The target was a DUF6879 domain-containing protein: MLLTEAELGDLLASFSVSAFRFELRDRYNSTVGAEPYRKWLAGESDDYAWHQSWMQKVSQDTAAGKAWQRVRIVSVPASDYTRYSIEVGRLSVEAGEDIRYLRRDLAKSLGLRPYDAWLLDDSRLVWLHFKDSDDTFTGAELVTDPEIIARHRSWQDLAWKRALPLAEFASKLVS

Its site combined a hydrophobic patch between helix and sheet, a cluster of aromatic side chains, and a stretch of accessible backbone.

The starting design was a 76-residue minibinder, two helices joined by a long loop: SRLRELLRRLAEYEPLVFLLHAIGPGGFAPPGFDESMTEAQAEAALADFRQLRENFENAEENIRRTRDANSRFDRD

Folding the sequences together gives this model.
């Protein structure tokens, strides 16, 4: 079922227990994200004010006992965008988000065939559609087939167990 | 002021702010809609909200076109 903006917003705002993001791309394009990324590439300072509302939401939900989890499947050697995601992600982890990284070659060897998705309350699966040519968002879809949802949960569980916490993944890139 | 006008327009998109965070790599959205934003930040946010709304309005066609264009699955 294709989701409207209001329906997706309501789902993400109203989960009770957990929200789990499965990321499979090395890049996500947006207009608002372009300038912070340009600054980082150029070595320019950034106060990360644009990230504050996310950190506040994550901190409030975590204090209320809700979980925000994220696994990022990334290529190695890490792209500049992946390295930037680690720097931004440190702030999200400080706010209470549990972010883990999984190498794409390991994910492939494990037989994982994930989709960009949110799994809400371990039950409501939302596919996020992106255009491979330029990594831009094209729509969101609520998945209702229980076999697809169960397979996603299985892949998510395996990926989560094998993925490294952000700080550990980052330390391995320096070496 | 120009910034205040931009902020007034942005207020209509407040329900969509979280979507920008949720769709991307977890955190790219404007700060809260107040005078801490620059005009450039406010204009970029308005552009993204307009594009996001357009994407949802055209999602069936966009997703169909995207699947046709994504014939290759070789992503590393």
């Amino acid at each position: 079922m294709l989701l409207t903006e209001a329906e997706l917003g309501d789902l993400l705002a109203s989960f009770s227990v957990s929200a789990f993001r499965f990321e499979l791309r090395d890049r996500y394009n947006s207009t608002v994200g372009a300038e912070p990324y340009r600054k980082w590439l150029a070595g320019e300072s950034d106060d990360y004010a644009w990230h504050q509302s996310w950190m506040q939401k994550v901190s409030q939900d975590t204090a209320a006992g809700k979980a925000w989890q994220r696994v990022r499947i990334v290529s190695v050697p890490a792209s500049d965008y992946t390295r930037y995601s680690i720097e931004v992600g440190r702030l999200s982890v400080e706010a209470g988000e549990d972010i883990r990284y999984l190498r794409r070659d390991l994910a492939k060897s494990l037989g994982l065939r994930p989709y960009d998705a949110w799994l809400l309350d371990d039950s409501r699966l939302v596919w996020l559609h992106f255009k491979d040519s330029d990594d831009t968002f094209t729509g969101a879809e609520l998945v209702t087939d229980p076999e697809i949802i169960a397979r996603h949960r299985s892949w998510q569980d395996l990926a989560w167990k094998r993925a490294l916490p952000l700080a550990e993944f980052a330390s391995k890139l320096v070496s | 002021s120009r910034l205040r006008e931009l902020l007034r327009r942005l207020a209509e998109y407040e329900p969509l702010v979280f979507l920008l965070h949720a769709i991307g790599p977890g955190g790219f959205a404007p700060p809260g809609f107040d005078e801490s934003m620059t005009e450039a930040q406010a204009e970029a946010a308005l552009a993204d909200f307009r594009q996001l709304r357009e994407n949802f309005e055209n999602a069936e066609e966009n997703i169909r076109r995207t699947r046709d264009a994504n014939s290759r699955f070789d992503r590393d």

All structures and effects on binding were computed, and none was tested experimentally. Below, substituted residues belong to the binder and their contact partners to the target.

## Variant 1

Arginine went in place of His21, which touched target Trp54, and methionine in place of Gly24, which grazed target Tyr28 and its surroundings. The pair was predicted to be beneficial and was kept. Binder Arg21 hydrogen-bonded to target Ser53, and Met24 lay against Tyr28 and Asn29. Longer reach at either position may have helped.

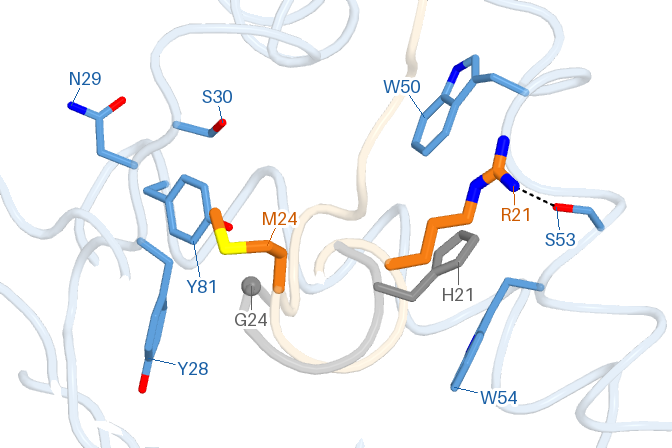
Arg21 and Met24 near target Tyr28 and Trp54, with old side chains gray, new ones orange and target residues blue. Only one of the repeated predictions is pictured each time, with dashes for its possible hydrogen bonds; the text follows the consensus of the predictions, so the two can differ.

## Variant 2

This variant put asparagine in place of Leu16, leucine in place of Met24, aspartate in place of Phe73 and glutamate in place of Asp76. The originals touched target Glu5, Tyr28, the Leu112 region and Arg104, respectively. It was less likely to bind, by the model, than the best design so far. The pose shifted and positions 73 and 76 disengaged, so lost aromatic packing and a lost salt bridge plausibly contributed.

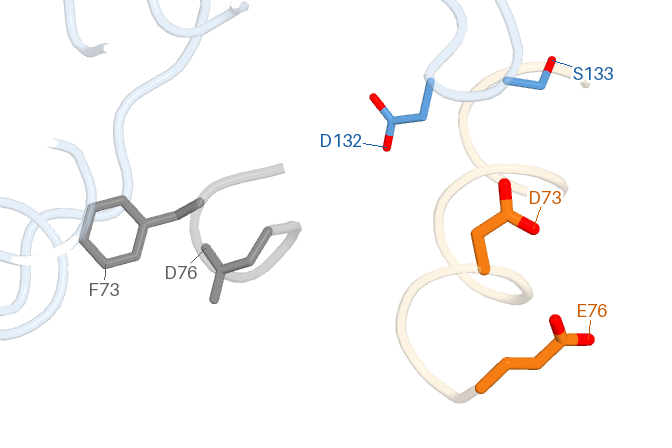
Asp73 and Glu76 with target Asp132 and Ser133, the old binder overlaid on the new pose.

## Variant 3

Leucine went in place of Pro30, proline in place of Gly32, leucine in place of Phe49 and glycine in place of Ser71. Only Phe49 had substantial contact, with target Val32. The set was predicted to be beneficial and carried forward. Leu49 let go, but Leu30 covered target Val32 and Gly33 while Pro32 met Ala49, perhaps seating the loop better.

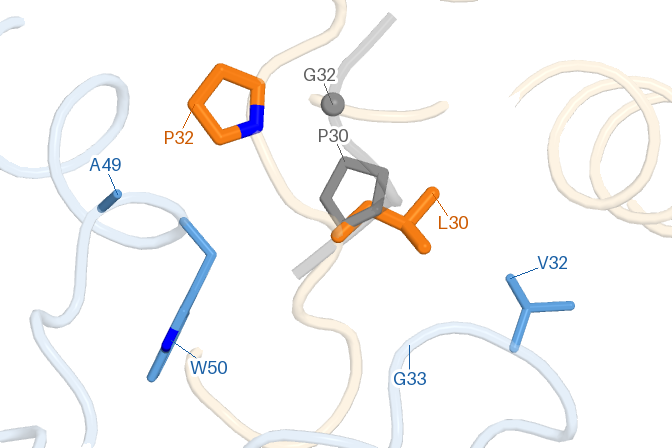
Leu30 and Pro32 near target Val32, Gly33 and Ala49.

## Variant 4

Helix 1 took glutamate in place of Pro15, which grazed target Glu5, and alanine in place of Leu20, which touched Phe137. Proline went in place of Gly26, backbone-bonded to target Tyr84, and glutamate in place of Asp48, beside Val32. The variant was more likely to bind, by the model, and became the best design so far.

Glu15 and Ala20 made no lasting contact. Pro26 nestled against target Tyr81, Ser85 and Val88, while Glu48 hydrogen-bonded to Ser30 and the backbone of Thr31 and Val32. Proline's nonpolar ring and glutamate's extra length were both plausible causes.

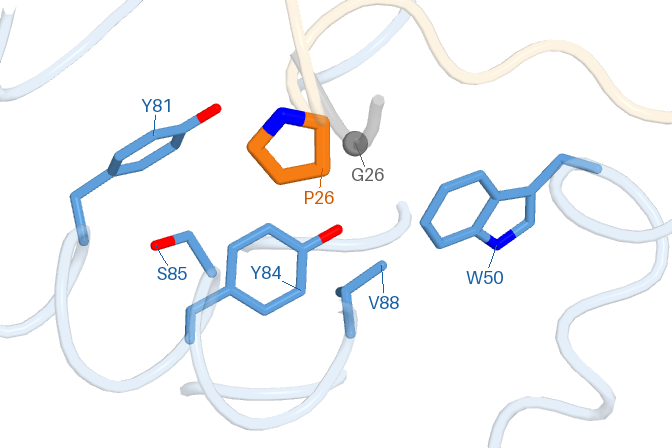
Pro26 near target Tyr81, Ser85 and Val88.

## Variant 5

Isoleucine went in place of Leu19 and lysine in place of Arg53, both contacting target Glu5. The loop took tyrosine in place of Ala29, against Pro36 and Trp50, and arginine in place of Leu30, against Val32. The combination was predicted to be deleterious. The helix contacts survived, but Tyr29 moved to target Val32 and binder Gly27 lost its backbone hydrogen bonds to target Ser30 and Gly33, suggesting a displaced loop.

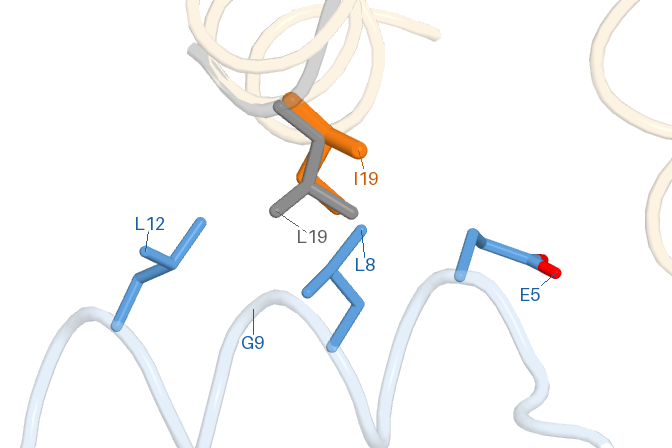
Ile19 near target Glu5, Leu8 and Gly9.

## Variant 6

This variant had methionine in place of Phe18, phenylalanine in place of Met24, histidine in place of Arg53 and serine in place of Ala59. The first three had contacted target Trp54, Tyr28 and Glu5, respectively; Ala59 touched little. By the model, it was far less likely to bind. Met18 left Trp54, Phe24 turned toward Phe130 and Phe137, and a hydrogen bond replaced the Glu5 salt bridge. Any of these could have mattered.

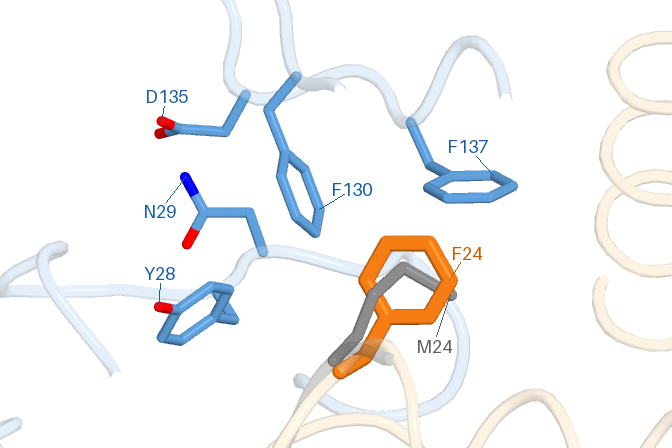
Phe24 with target Tyr28, Phe130 and Phe137.

## Variant 7

Isoleucine went in place of Ala22, tryptophan in place of Pro32, leucine in place of Phe56 and glutamate in place of Ile63. Their target partners had included Trp118, Ala49, Leu8 and His129, respectively. The set was predicted to be strongly deleterious. Ile22 lacked alanine's backbone hydrogen bonds, Leu56 no longer reached Leu8, and Glu63 left the sheet for Leu2, probably spoiling the hydrophobic fit.

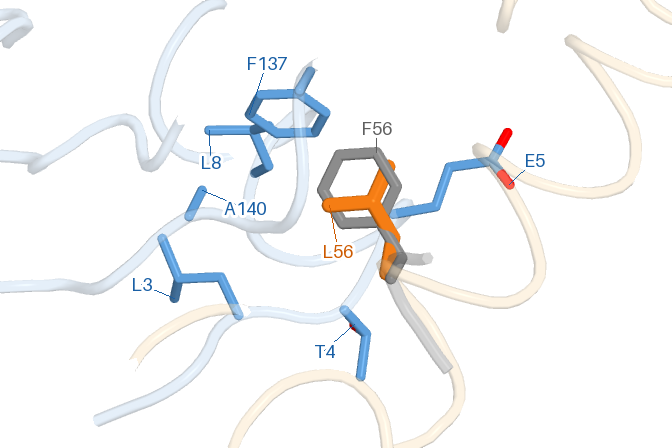
Leu56 with target Glu5, Leu8 and Phe137.

## Variant 8

Threonine went in place of Ile23, which touched target Leu8, Phe130 and Phe137. With it came leucine in place of Ala29 (against Trp50), glutamate in place of Ala59 (grazing Thr138) and leucine in place of Ile63 (against His129). The variant was far less likely to bind, by the model. It could not be placed reliably, so a penalty for burying polar groups remained conjecture.

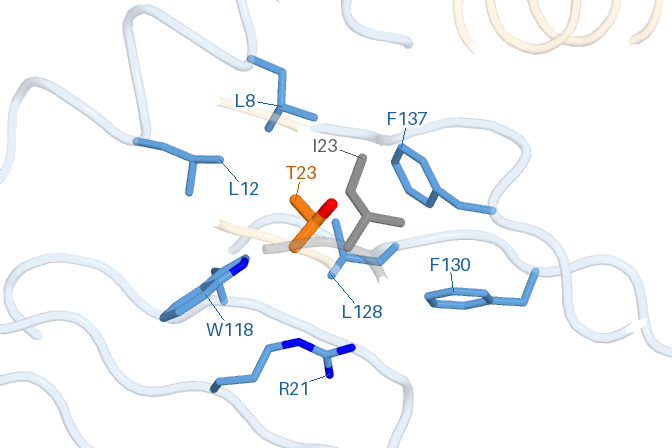
The threonine substitution at Ile23, with target Leu8, Phe130 and Phe137.

## Variant 9

Four starting residues returned: histidine in place of Arg21, glycine in place of both Pro26 and Pro32, and aspartate in place of Glu48. The outgoing residues had engaged target His51, Val88, Ala49 and Ser30, among others. The reversal was predicted to be deleterious. His21 packed without hydrogen bonding, the glycines made only glancing contact, and Asp48 missed Ser30, so the cost may have been shared.

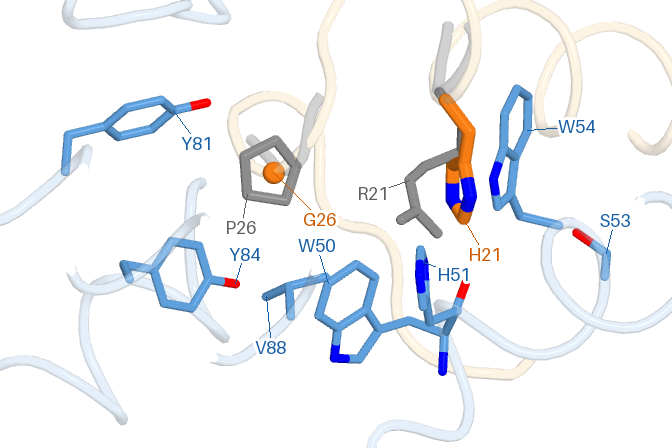
His21 and Gly26 with target Trp50, His51 and Tyr81.

## Variant 10

Helix 1 took threonine in place of Leu16 (against target Glu5) and tyrosine in place of Phe18 (against Trp54 and Lys57). The loop took phenylalanine in place of Pro26 (against Tyr81) and leucine in place of Ala29 (against Trp50). Binding became less likely, by the model. Both loop residues gained contacts, but Tyr18 lost Lys57 and binder Gly27 released target Gly33, possibly outweighing those gains.

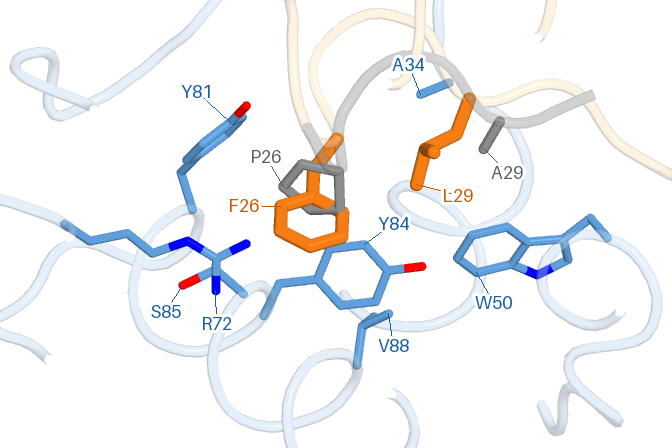
Phe26 and Leu29 near target Trp50, Tyr81 and Tyr84.

## Variant 11

Glutamate went in place of Arg21, hydrogen-bonded to target His51 and the Trp50 backbone, and aspartate in place of Glu48, bonded to Ser30 through Val32. The pair was predicted to be deleterious. Glu21 kept His51 but lost Trp50, Asp48 lost Ser30, and binder Gly27's hydrogen bonds disappeared. The shorter side chains apparently lacked reach.

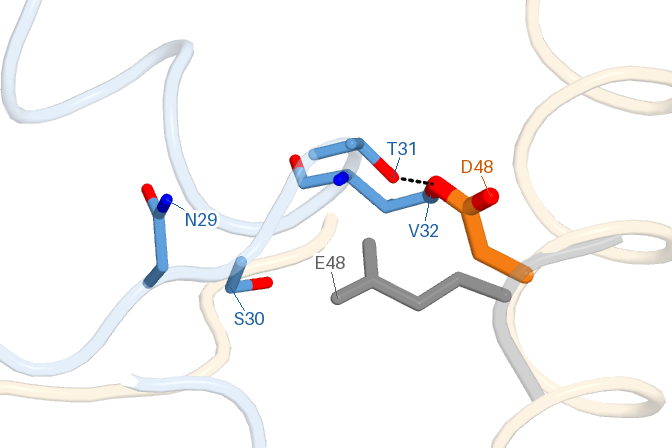
Asp48 with target Ser30, Thr31 and Val32.

## Variant 12

Around target Val32, leucine went in place of Phe28, phenylalanine in place of Leu30 and leucine in place of Ala45. Leucine also went in place of Asn70, against Asp132. This variant was less likely to bind, by the model. Leu28 moved to Gly33, Phe30 only brushed Trp50, and binder Gly27 lost its hydrogen bonds, again suggesting an unseated loop.

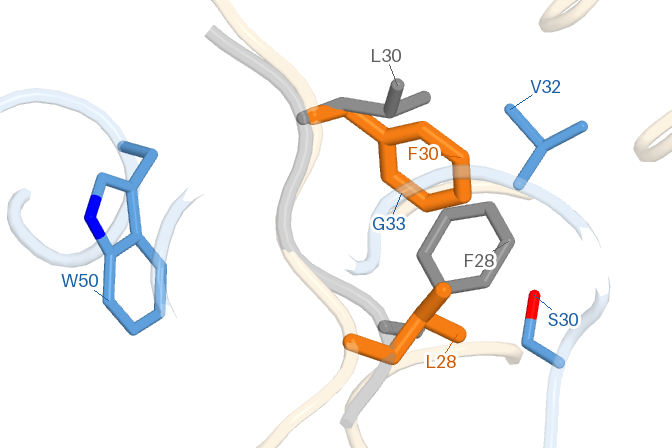
Leu28 and Phe30 with target Val32, Gly33 and Trp50.

## Variant 13

Tryptophan went in place of both Phe28 (against target Ser30 and Val32) and Glu60 (against Leu2), proline in place of Ala29 (against Pro36 and Trp50), and alanine in place of the unengaged Asp74. The set was predicted to be deleterious. Pro29 gained contacts and Trp60 kept Leu2, but Trp28 merely skimmed the surface, perhaps fitting less well than phenylalanine.

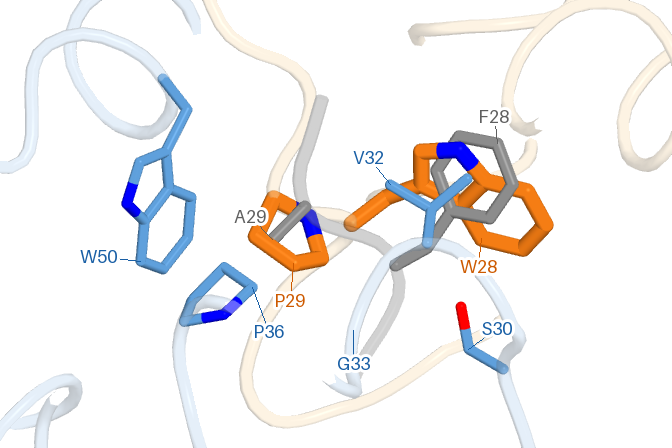
Trp28 and Pro29 near target Ser30, Val32 and Pro36.

## Variant 14

Isoleucine went in place of Leu16, against target Glu5, and glutamate in place of Ala29, against Pro36 and Trp50. By the model, the result was less likely to bind. Those contacts persisted, and Glu29 hydrogen-bonded to Gly33 and Tyr84. Binder Gly27 lost its own bonds, however, seemingly a poor trade.

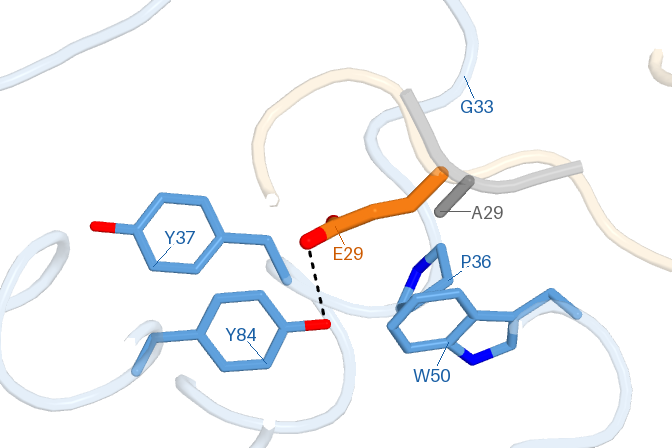
Glu29 near target Gly33, Trp50 and Tyr84.

## Variant 15

This variant carried asparagine in place of Arg21, tyrosine in place of Phe28, phenylalanine in place of Ala29 and histidine in place of the unengaged Asp74. Target partners of the first three had included His51, Val32 and Pro36. It was predicted to be deleterious. Those contacts vanished along with binder Gly27's hydrogen bonds, and Asn21 retained only Trp54. Shorter reach and loop crowding were possible reasons.

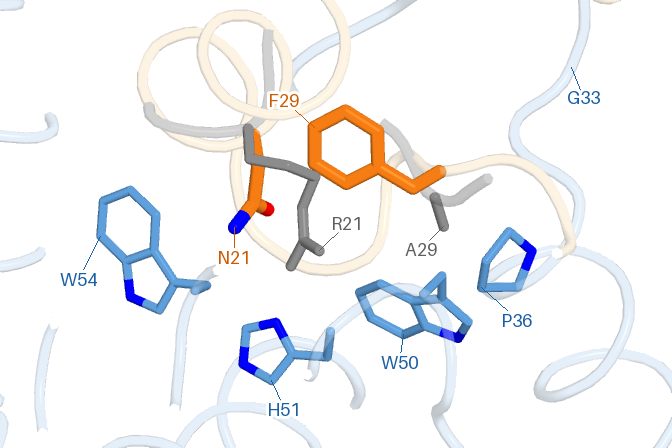
Asn21 and Phe29 with target Pro36, Trp50 and Trp54.

## Variant 16

Helix 2 took histidine in place of Ala45, glutamine in place of Ile63, tryptophan in place of Thr66 and tyrosine in place of Asn70. These had lain near target Val32, His129, Lys131 and Asp132, respectively. The variant was less likely to bind, by the model. Gln63 lost Thr138 and Gly139, Tyr70 moved to His129, and binder Gly27's hydrogen bonds broke. Poorer sheet packing may have contributed.

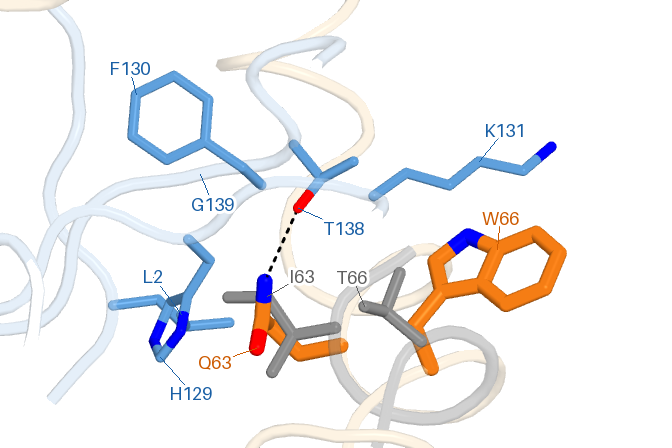
Gln63 and Trp66 with target His129, Lys131 and Thr138.

## Variant 17

Phenylalanine went in place of Ile23, against target Leu8, Phe130 and Phe137, and glutamine in place of Phe28, against Ser30 and Val32. The pair was predicted to be strongly deleterious. Phe23 traded Phe130 for Leu128, and Gln28 hydrogen-bonded to Ser30 but left Val32. Binder Ala22, Met24 and Pro26 also lost contacts, suggesting that the whole segment had been disturbed.

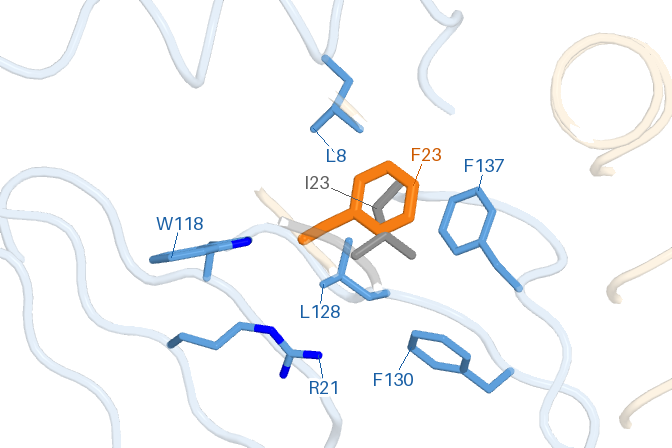
Phe23 near target Leu8, Leu128 and Phe137.

## Final design

Variant 4 was the overall best, far more likely to bind than the start, by the model, and its predicted interface was confident: SRLRELLRRLAEYEELVFLARAIMPPGFALPPFDESMTEAQAEAALAELRQLRENFENAEENIRRTRDANGRFDRD

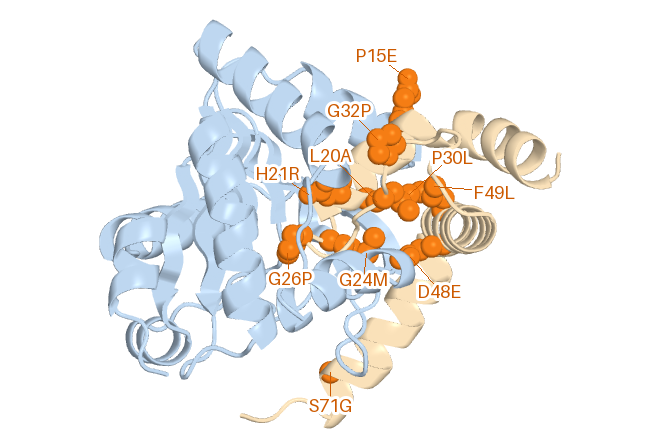
The final complex, with the target pale blue, the binder pale orange and changed side chains as orange spheres.

The predictions favored nonpolar Leu19, Ile23, Leu52 and Phe56 over the patch around target Leu8 and Phe137, with Ile63 on the sheet. They also favored keeping aromatic Phe18 and small Ala22 against target Trp54, and Arg53 paired with target Glu5. Long polar side chains suited binder positions 21 and 48: arginine reaching target Trp50 and His51, and glutamate reaching Ser30 through Val32.

In the binder's loop, the preferred set was largely nonpolar: Met24, Pro26, Phe28, Ala29, Leu30 and Pro32, with Gly27 hydrogen-bonding through its backbone. The predictions argued against enlarging Ala29, replacing Phe28 or Ile23, or making position 63 polar, even when new contacts appeared. Because substitutions always came in groups, each single-position preference remained an inference.